# Mutating a minibinder against a DUF1795 domain-containing protein

The binder covers a surface of the DUF1795 domain-containing protein made of a helix, several strands and nearby loops, where aromatic and aliphatic side chains lie among charged ones.

The target sequence: MEKSLDNNGYIDFPFPATTNEDGSVNPCGFDLTQQPERIDEIKAGNDSENMRRLLEEVNLQEGLFMTLACDRQQREDSVCGFIDIAFRPDVLHTHDEAEQLEARFEHYLGCQESQHEMPAGSLVNYARAVLDWGWSPLHLRQQRYEKVTVRFYCQQPEDAEWCFDHLRHFLVSWYPSWRCRQG

The starting minibinder, 71 residues long: GKFRDNKELAKFIARALKRVAIYDENSIRSVAILLKPLFKIASEEDTKKILDFLRKNIKDENLEKALKYAQ

Folding the sequences together gives this model.
Amino acid sequence: MEKSLDNNGYIDFPFPATTNEDGSVNPCGFDLTQQPERIDEIKAGNDSENMRRLLEEVNLQEGLFMTLACDRQQREDSVCGFIDIAFRPDVLHTHDEAEQLEARFEHYLGCQESQHEMPAGSLVNYARAVLDWGWSPLHLRQQRYEKVTVRFYCQQPEDAEWCFDHLRHFLVSWYPSWRCRQG
Amino acid sequence: GKFRDNKELAKFIARALKRVAIYDENSIRSVAILLKPLFKIASEEDTKKILDFLRKNIKDENLEKALKYAQ
Repeated sequence: MEKSLDNNGYIDFPFPATTNEDGSVNPCGFDLTQQPERIDEIKAGNDSENMRRLLEEVNLQEGLFMTLACDRQQREDSVCGFIDIAFRPDVLHTHDEAEQLEARFEHYLGCQESQHEMPAGSLVNYARAVLDWGWSPLHLRQQRYEKVTVRFYCQQPEDAEWCFDHLRHFLVSWYPSWRCRQG
Repeated sequence: GKFRDNKELAKFIARALKRVAIYDENSIRSVAILLKPLFKIASEEDTKKILDFLRKNIKDENLEKALKYAQ
């Protein structure tokens, strides 16, 4: 997981849309836990069935996580974008738990490999090829939190759907169950 | 953080290759998946640097297989 420690003060959420030096636009943040009706404003969720399900199931029901921002771009030969994720403000957690989300996701994929009798490392190696995890500081409701960014670069639309489906299952089902049993 | 240009995409690919190339010969397909877009977007200089990295970390026969699949 890449850490953005050198170029960060804490970023306030919900953050506005911004323009990079090259003229490209970063989408604004949405707090769907408080403004669920704004889900239809999120283009990435309108363009992907599994991105829409991820947004719905992570934000609009009980859970540990929320999404902050996302983007999905169809290119000639690829589908790319990102999903920004945080623990919800009322979830007690450590910075280490946020920093370890990539390792926990790989643990989840390893369990999927075993459960479906797949070669060890097959799903994990693919996820490492198409996903890039990052960490940065966040201010969320006046608290010091973490923003975990999952960037994706996939060859075909169905490969991106695969990423969103596994991320959804991990965030909504696997991680909460795993965390509850620790201890 | 989103992909803005081919330079950021090339950085993503380089990081991904480091993660994949470290693990074993079962990474041949993942290396090929990453090399295909790299050859389209990266400069000759950056491509050479990445291929030199791969030659140091992957057996020549596995790299040759990955290069064939990337075509």

All structures and binding effects here are computed predictions, and none has been measured. Each round mutates the reference, meaning the best binder so far, and is compared with it.

Round 1. L9, in binder helix 1, rests against target Y153. Should I expect L9W to boost binding? No, expect a decline, so the start remains the reference. The tryptophan keeps Y153 and reaches target R75 and C80, but binder F3 and R4 lose contacts, and binder E8 loses its salt bridge to target R151. The large ring probably displaces its neighbours.

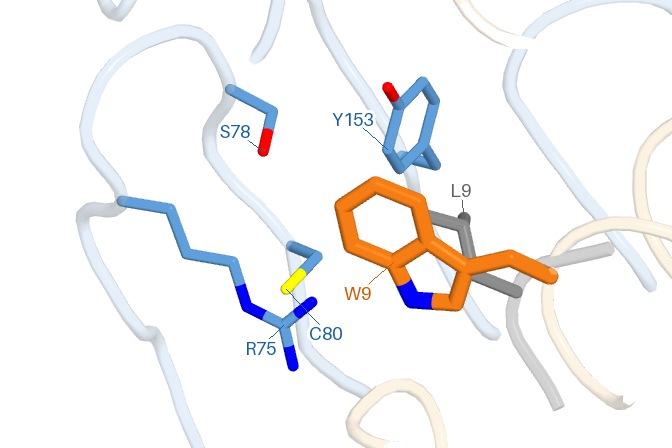
L9W, with the old side chain in gray, the new one in orange, and target R75, S78, C80 and Y153 in blue. Here and below, any dashes link polar atoms that lie close in one sampled model; the text goes by what most predictions agree on, which may be fewer bonds.

Round 2. R15, in binder helix 1, touches target E2 and forms a salt bridge with target D132, close to the positive target R151. Can you tell me whether R15H improves or worsens binding? It is predicted to worsen it greatly, and is dropped. No reliable pose emerges, so we can only infer that a shorter, mostly neutral histidine is a poorer partner for D132.

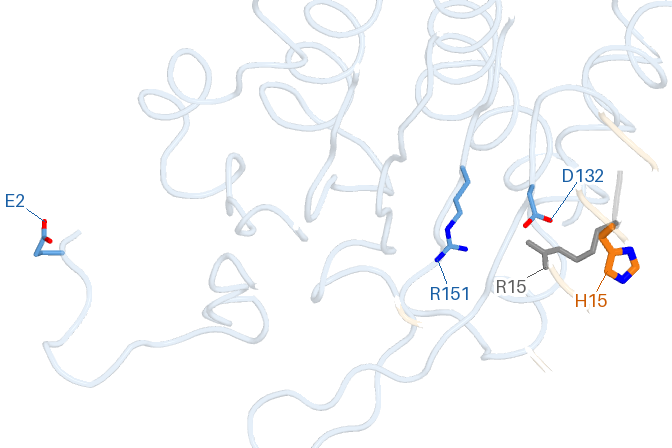
R15H beside target E2, D132 and R151.

Round 3. Binder R15 pairs with target D132, and K40 in binder helix 2 with target D77. Do R15N and K40E together impair binding? Yes, predicted binding is severely impaired, and the reference stands. The binder cannot be placed with confidence. Removing both positive charges plausibly costs both salt bridges, but neither mutation can be blamed alone.

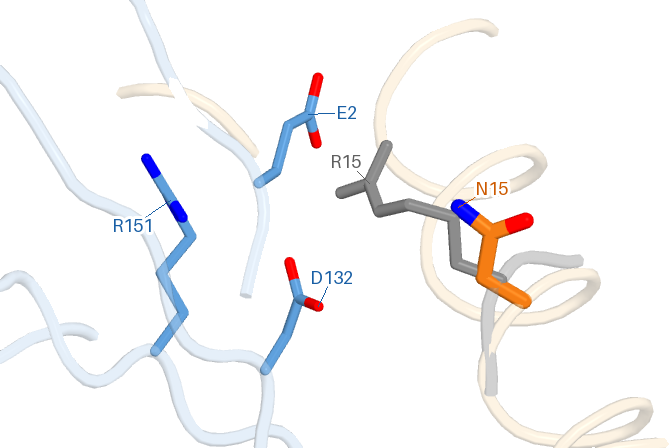
R15N beside target E2, D132 and R151.

Round 4. R4, in the binder's opening loop, leans on target N20, while D60 in binder helix 4 has no lasting target contact. Should I expect R4D with D60K to boost binding? Yes, a boost is likely, and this variant becomes the reference. Neither new residue holds the target steadily, although binder S30 gains a hydrogen bond to target N125. The contacts do not clearly explain the gain or show which mutation supplies it.

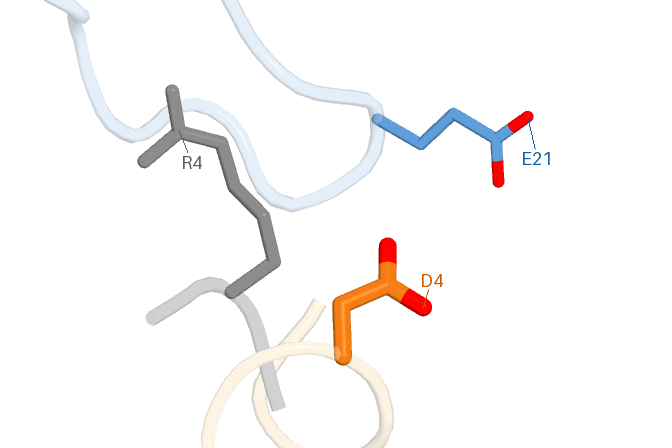
R4D near target E21, with the old binder laid onto the new pose.

Round 5. In this reference, binder loop residue K2 has no regular partner on the target. Can you tell me whether K2E improves or worsens binding? It improves it in the model, and is carried forward. The glutamate forms a salt bridge with target R151, lies against target G81 and F82, and hydrogen-bonds through its backbone to target R75. Opposite charges may help seat the loop in this version of the binder.

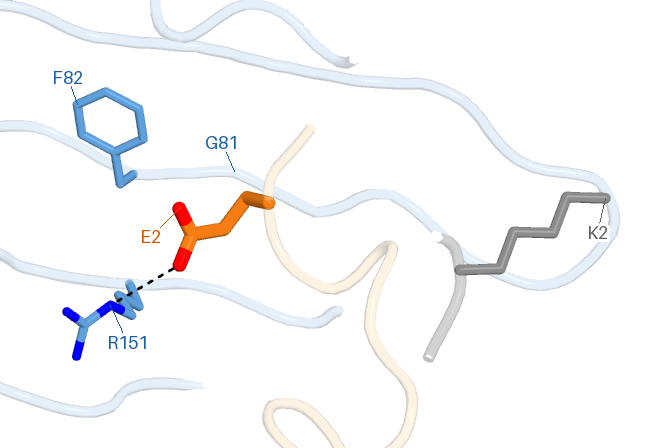
K2E with target G81, F82 and R151, the old binder overlaid on the new pose.

Round 6. I33, in binder helix 2, touches target Y126, A129 and Q155. Does I33F impair binding? No, it improves predicted binding and joins the reference. The ring lies against target Y153, C154 and Q155. Binder F12 gains target F152, and the backbone of binder A21 bonds to target N125, although binder K40 loses its salt bridge. A flat aromatic ring seems to fit here better than branched isoleucine.

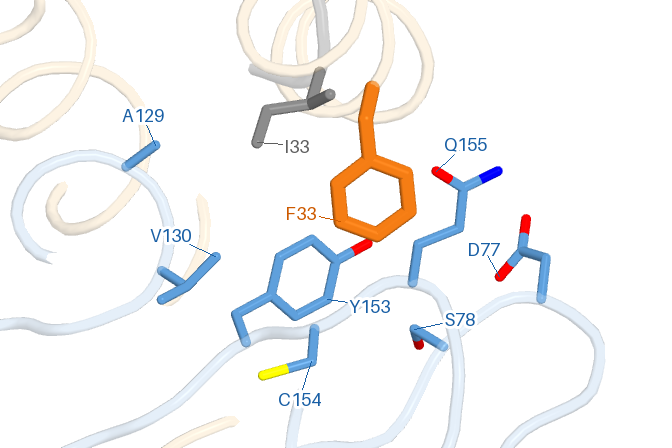
I33F among target A129, V130, Y153, C154 and Q155.

Round 7. Binder E2 now rests on target F82 and pairs with target R151. Should I expect the reversal E2K to boost binding? No, expect essentially no change; the reference keeps glutamate. The lysine only grazes target N26, F82 and R151, while binder F3 gains target G81 and binder F33 gains target S78. These contacts may compensate, and the salt bridge looks dispensable once F33 is present.

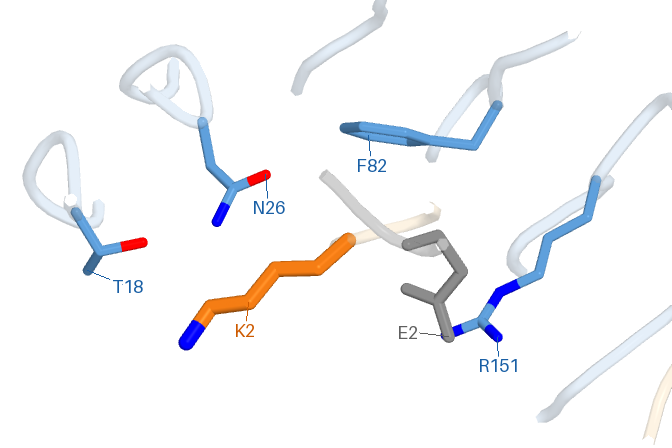
E2K near target T18, N26, F82 and R151.

Round 8. Binder E2 pairs with target R151, and binder loop residue Y23 brushes target G121, S122 and N125. Can you tell me whether E2K with Y23D improves or worsens binding? The pair sharply worsens computed binding and is discarded. The lysine finds a salt bridge with target D84 and a hydrogen bond to target T149, near the positive target K147. The aspartate holds nothing steadily. Since E2K alone looks neutral, Y23D is the likelier cause, though the tyrosine's light contacts hardly explain so large a loss.

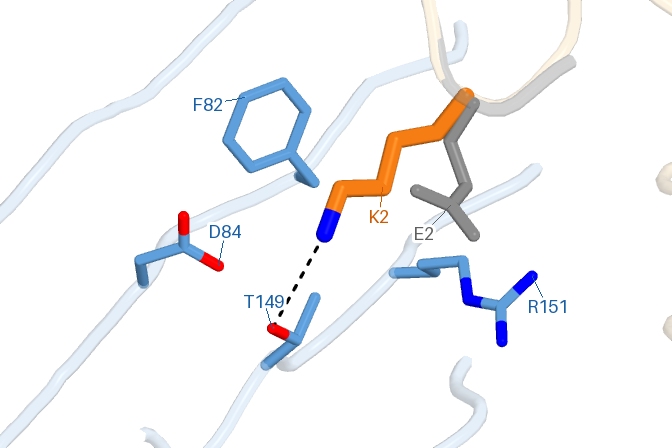
E2K near target F82, D84, T149 and R151.

Round 9. F12, in binder helix 1, sits across target V130 to D132 and R151 to Y153, while binder loop residue A21 bonds through its backbone to target N125. Do F12H and A21G impair binding? Yes, modelled binding is greatly impaired, and neither is kept. Glycine preserves the backbone bond, but histidine retains only L131, D132 and Y153, and binder R19 loses its salt bridge to D132. A polar ring may fill this site poorly, and glycine may also loosen the loop.

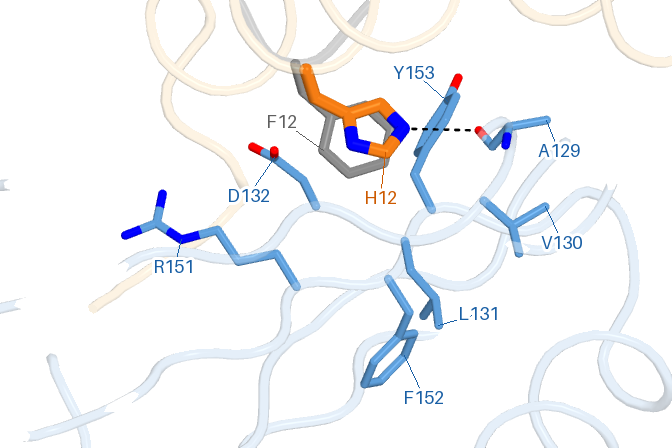
F12H among target V130, L131, D132, R151, F152 and Y153.

Round 10. Binder E2 contacts target F82 and R151, and binder F33 covers target Y153 to Q155. Should I expect E2S with F33W to boost binding? No, expect a decline, which leaves the reference unchanged. Serine keeps only F82, while tryptophan keeps the old ring's partners and adds target S78. Position 2 gives up its salt bridge harmlessly in round 7, so tryptophan's bulk is a plausible cause, but it is not tested alone.

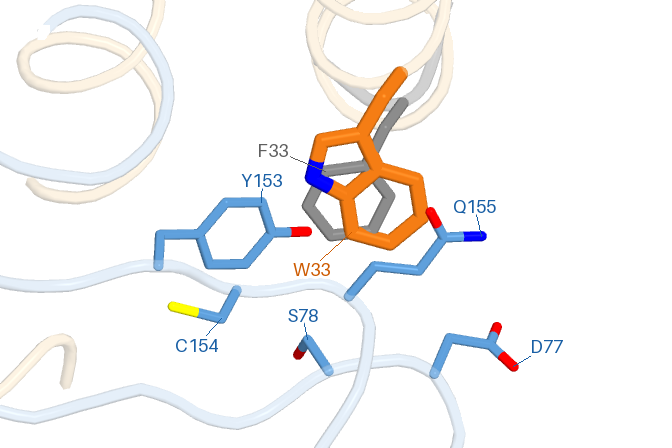
F33W with target D77, S78, Y153, C154 and Q155.

Round 11. Binder F12 occupies the site around target L131 and F152, and P37 in binder helix 2 touches target Y153. Can you tell me whether F12H with P37F improves or worsens binding? The prediction is much worse, and the pair is set aside. There is no trustworthy pose to inspect. Both variants containing F12H fare badly, which casts suspicion on histidine, although each carries another mutation.

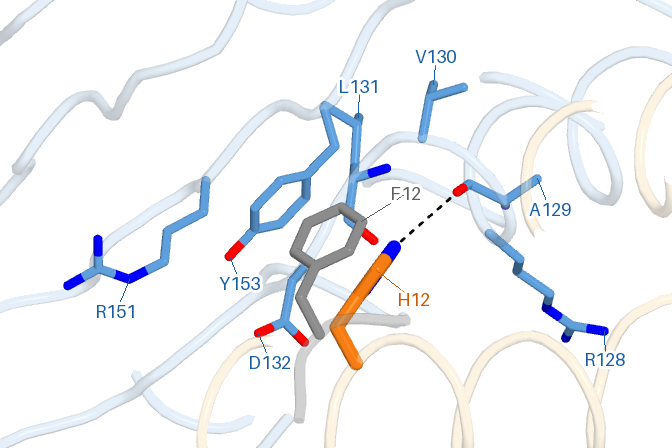
F12H with target R128 to D132, R151 and Y153.

Round 12. Binder R15 still touches target E2 and pairs with target D132. Does R15H impair binding of the present reference? No; predicted binding is left about intact, and the reference stays as it is. Histidine only skims D132, and binder R19 loses its hydrogen bonds to the target backbone. The contrast with round 2 suggests that the mutations adopted since then make the interface less dependent on R15.

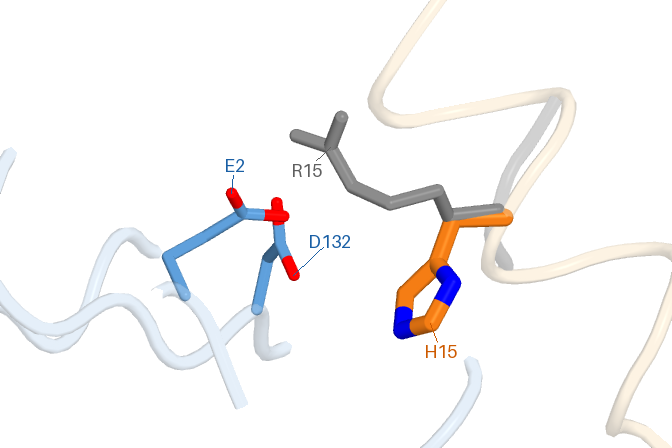
R15H beside target E2 and D132.

Round 13. The backbone of binder A21 bonds to target N125, and S30 in binder helix 2 lightly touches target Y126 and A129. Should I expect A21Q with S30W to boost binding? No, expect a decline; neither is adopted. Glutamine keeps the backbone bond, and tryptophan settles against N125, Y126 and A129. However, binder F12 loses target R151 and F152, and binder F3 loses its bond to target R75. Added bulk by the target helix may tilt the binder away from the strands.

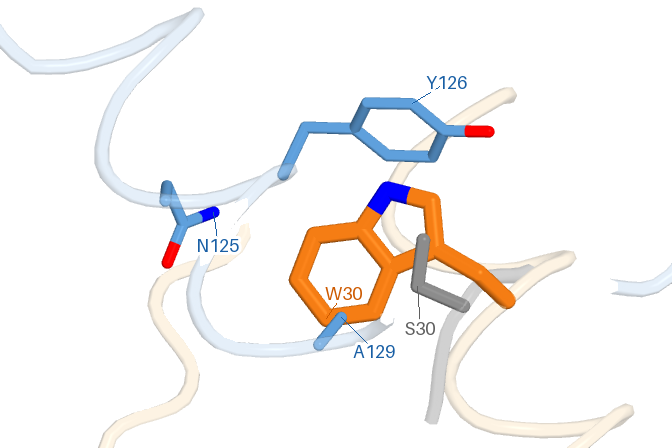
S30W beside target N125, Y126 and A129.

Round 14. Binder P37 rests on target Y153. Can you tell me whether P37M improves or worsens binding? Neither; it looks neutral in the model, so proline stays. Methionine keeps Y153 and adds target D77, with which binder K40 pairs again, but binder R19 loses its salt bridge to target D132. The gains and losses may simply cancel.

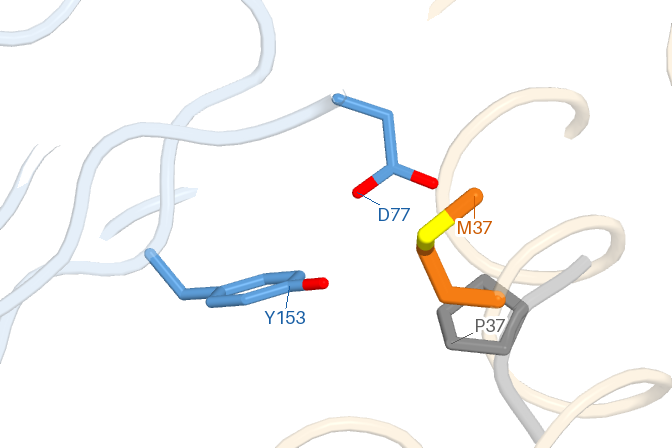
P37M with target D77 and Y153.

Round 15. Binder E2 pairs with target R151, while binder F3 lies against target C80 and R151 and bonds through its backbone to target R75. Do E2Y and F3D impair binding? Yes, binding is predicted to suffer, and the reference holds. Tyrosine makes only a backbone hydrogen bond to target D22, the new aspartate has no stable partner, and binder D4 loses the salt bridge it makes with R75 in the reference. Losing the F3 ring may unseat the loop, though E2Y could contribute.

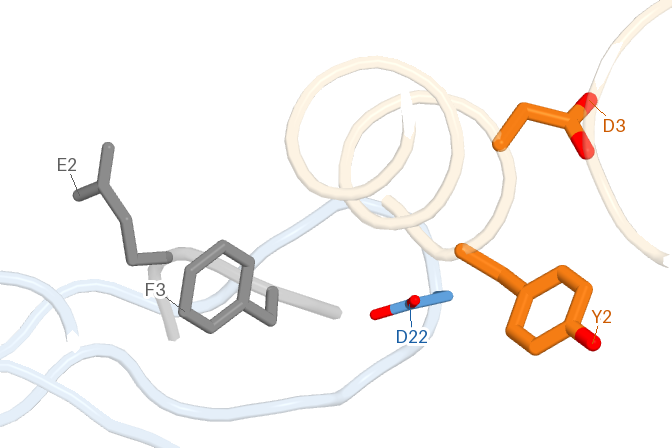
E2Y and F3D near target D22, with the old binder laid onto the new pose.

Round 16. Binder F12 spans target V130 to D132 and R151 to Y153. Should I expect F12M to boost binding? No, expect a decline, so phenylalanine remains. Methionine keeps all those partners except V130, but binder F3 and R19 lose hydrogen bonds to target R75 and R128, respectively. This single mutation suggests that the site favors a rigid ring's shape as well as its hydrophobicity.

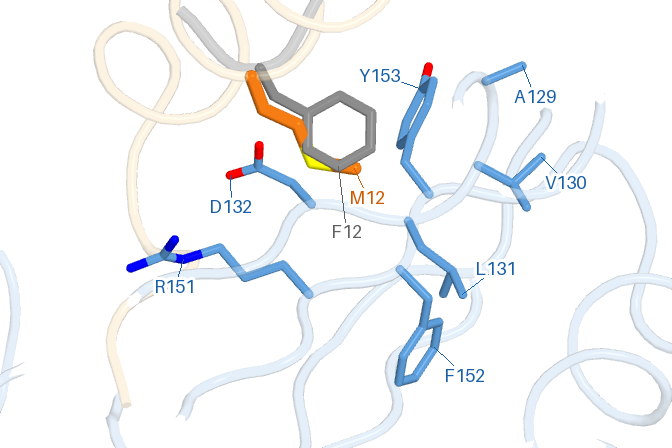
F12M among target A129 to D132 and R151 to Y153.

Round 17. L34, in binder helix 2, sits against target A129 and Y153. Can you tell me whether L34Y improves or worsens binding? It worsens predicted binding by a wide margin and is dropped. Tyrosine keeps both partners and adds a hydrogen bond to the A129 backbone, yet binder V20, A21 and P37 lose contacts with target R128, N125 and Y153, respectively. The longer side chain probably wedges the surfaces apart.

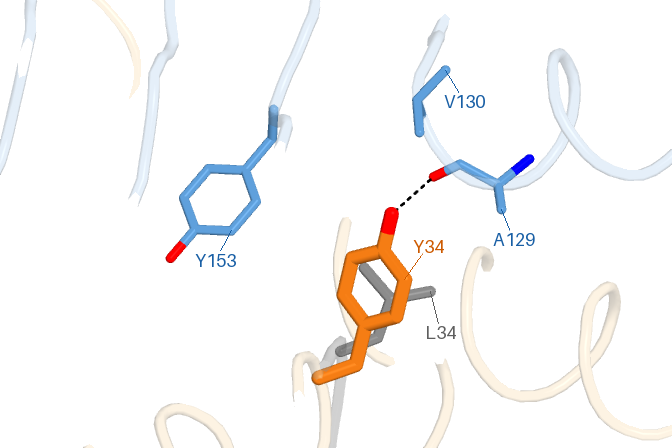
L34Y with target A129, V130 and Y153.

The best design overall is the reference from round 6. It carries K2E, R4D, I33F and D60K, ranks far above the start in predicted binding, and has a confidently modelled interface.

Its sequence: GEFDDNKELAKFIARALKRVAIYDENSIRSVAFLLKPLFKIASEEDTKKILDFLRKNIKKENLEKALKYAQ

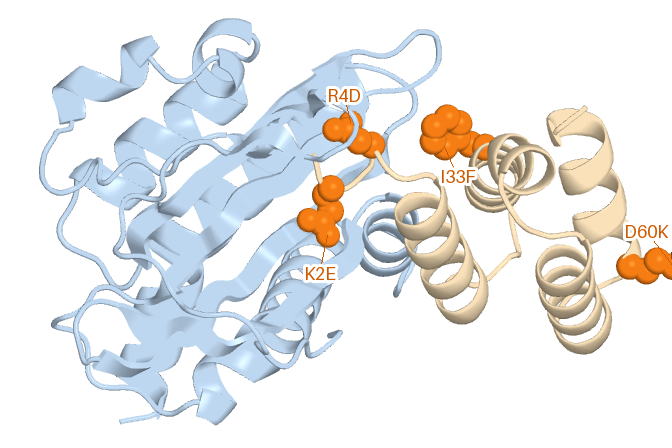
The final complex, with the target in pale blue, the binder in pale orange and the side chains that differ from the start as orange spheres.

The predictions favor a closely fitted hydrophobic group around target Y153: phenylalanine at binder positions 12 and 33, leucine at 9 and 34, and proline or methionine at 37. Beside it, binder R15 and R19 pair with target D132, although histidine is tolerated at 15 in the best design. In the binder's opening loop, the favored arrangement is F3 between acidic residues facing target R151 and R75. The benefit of glutamate at 2 depends on the rest of the sequence, and that of R4D is never separated from D60K.

The predictions disfavor tryptophan at binder position 9, tyrosine at 34 and methionine at 12. With less certainty, because these mutations come in pairs, they also argue against histidine at 12, aspartate at 3 or 23, and tryptophan at 30 or 33. On this surface, a larger side chain that gains contacts of its own often does so at the expense of others.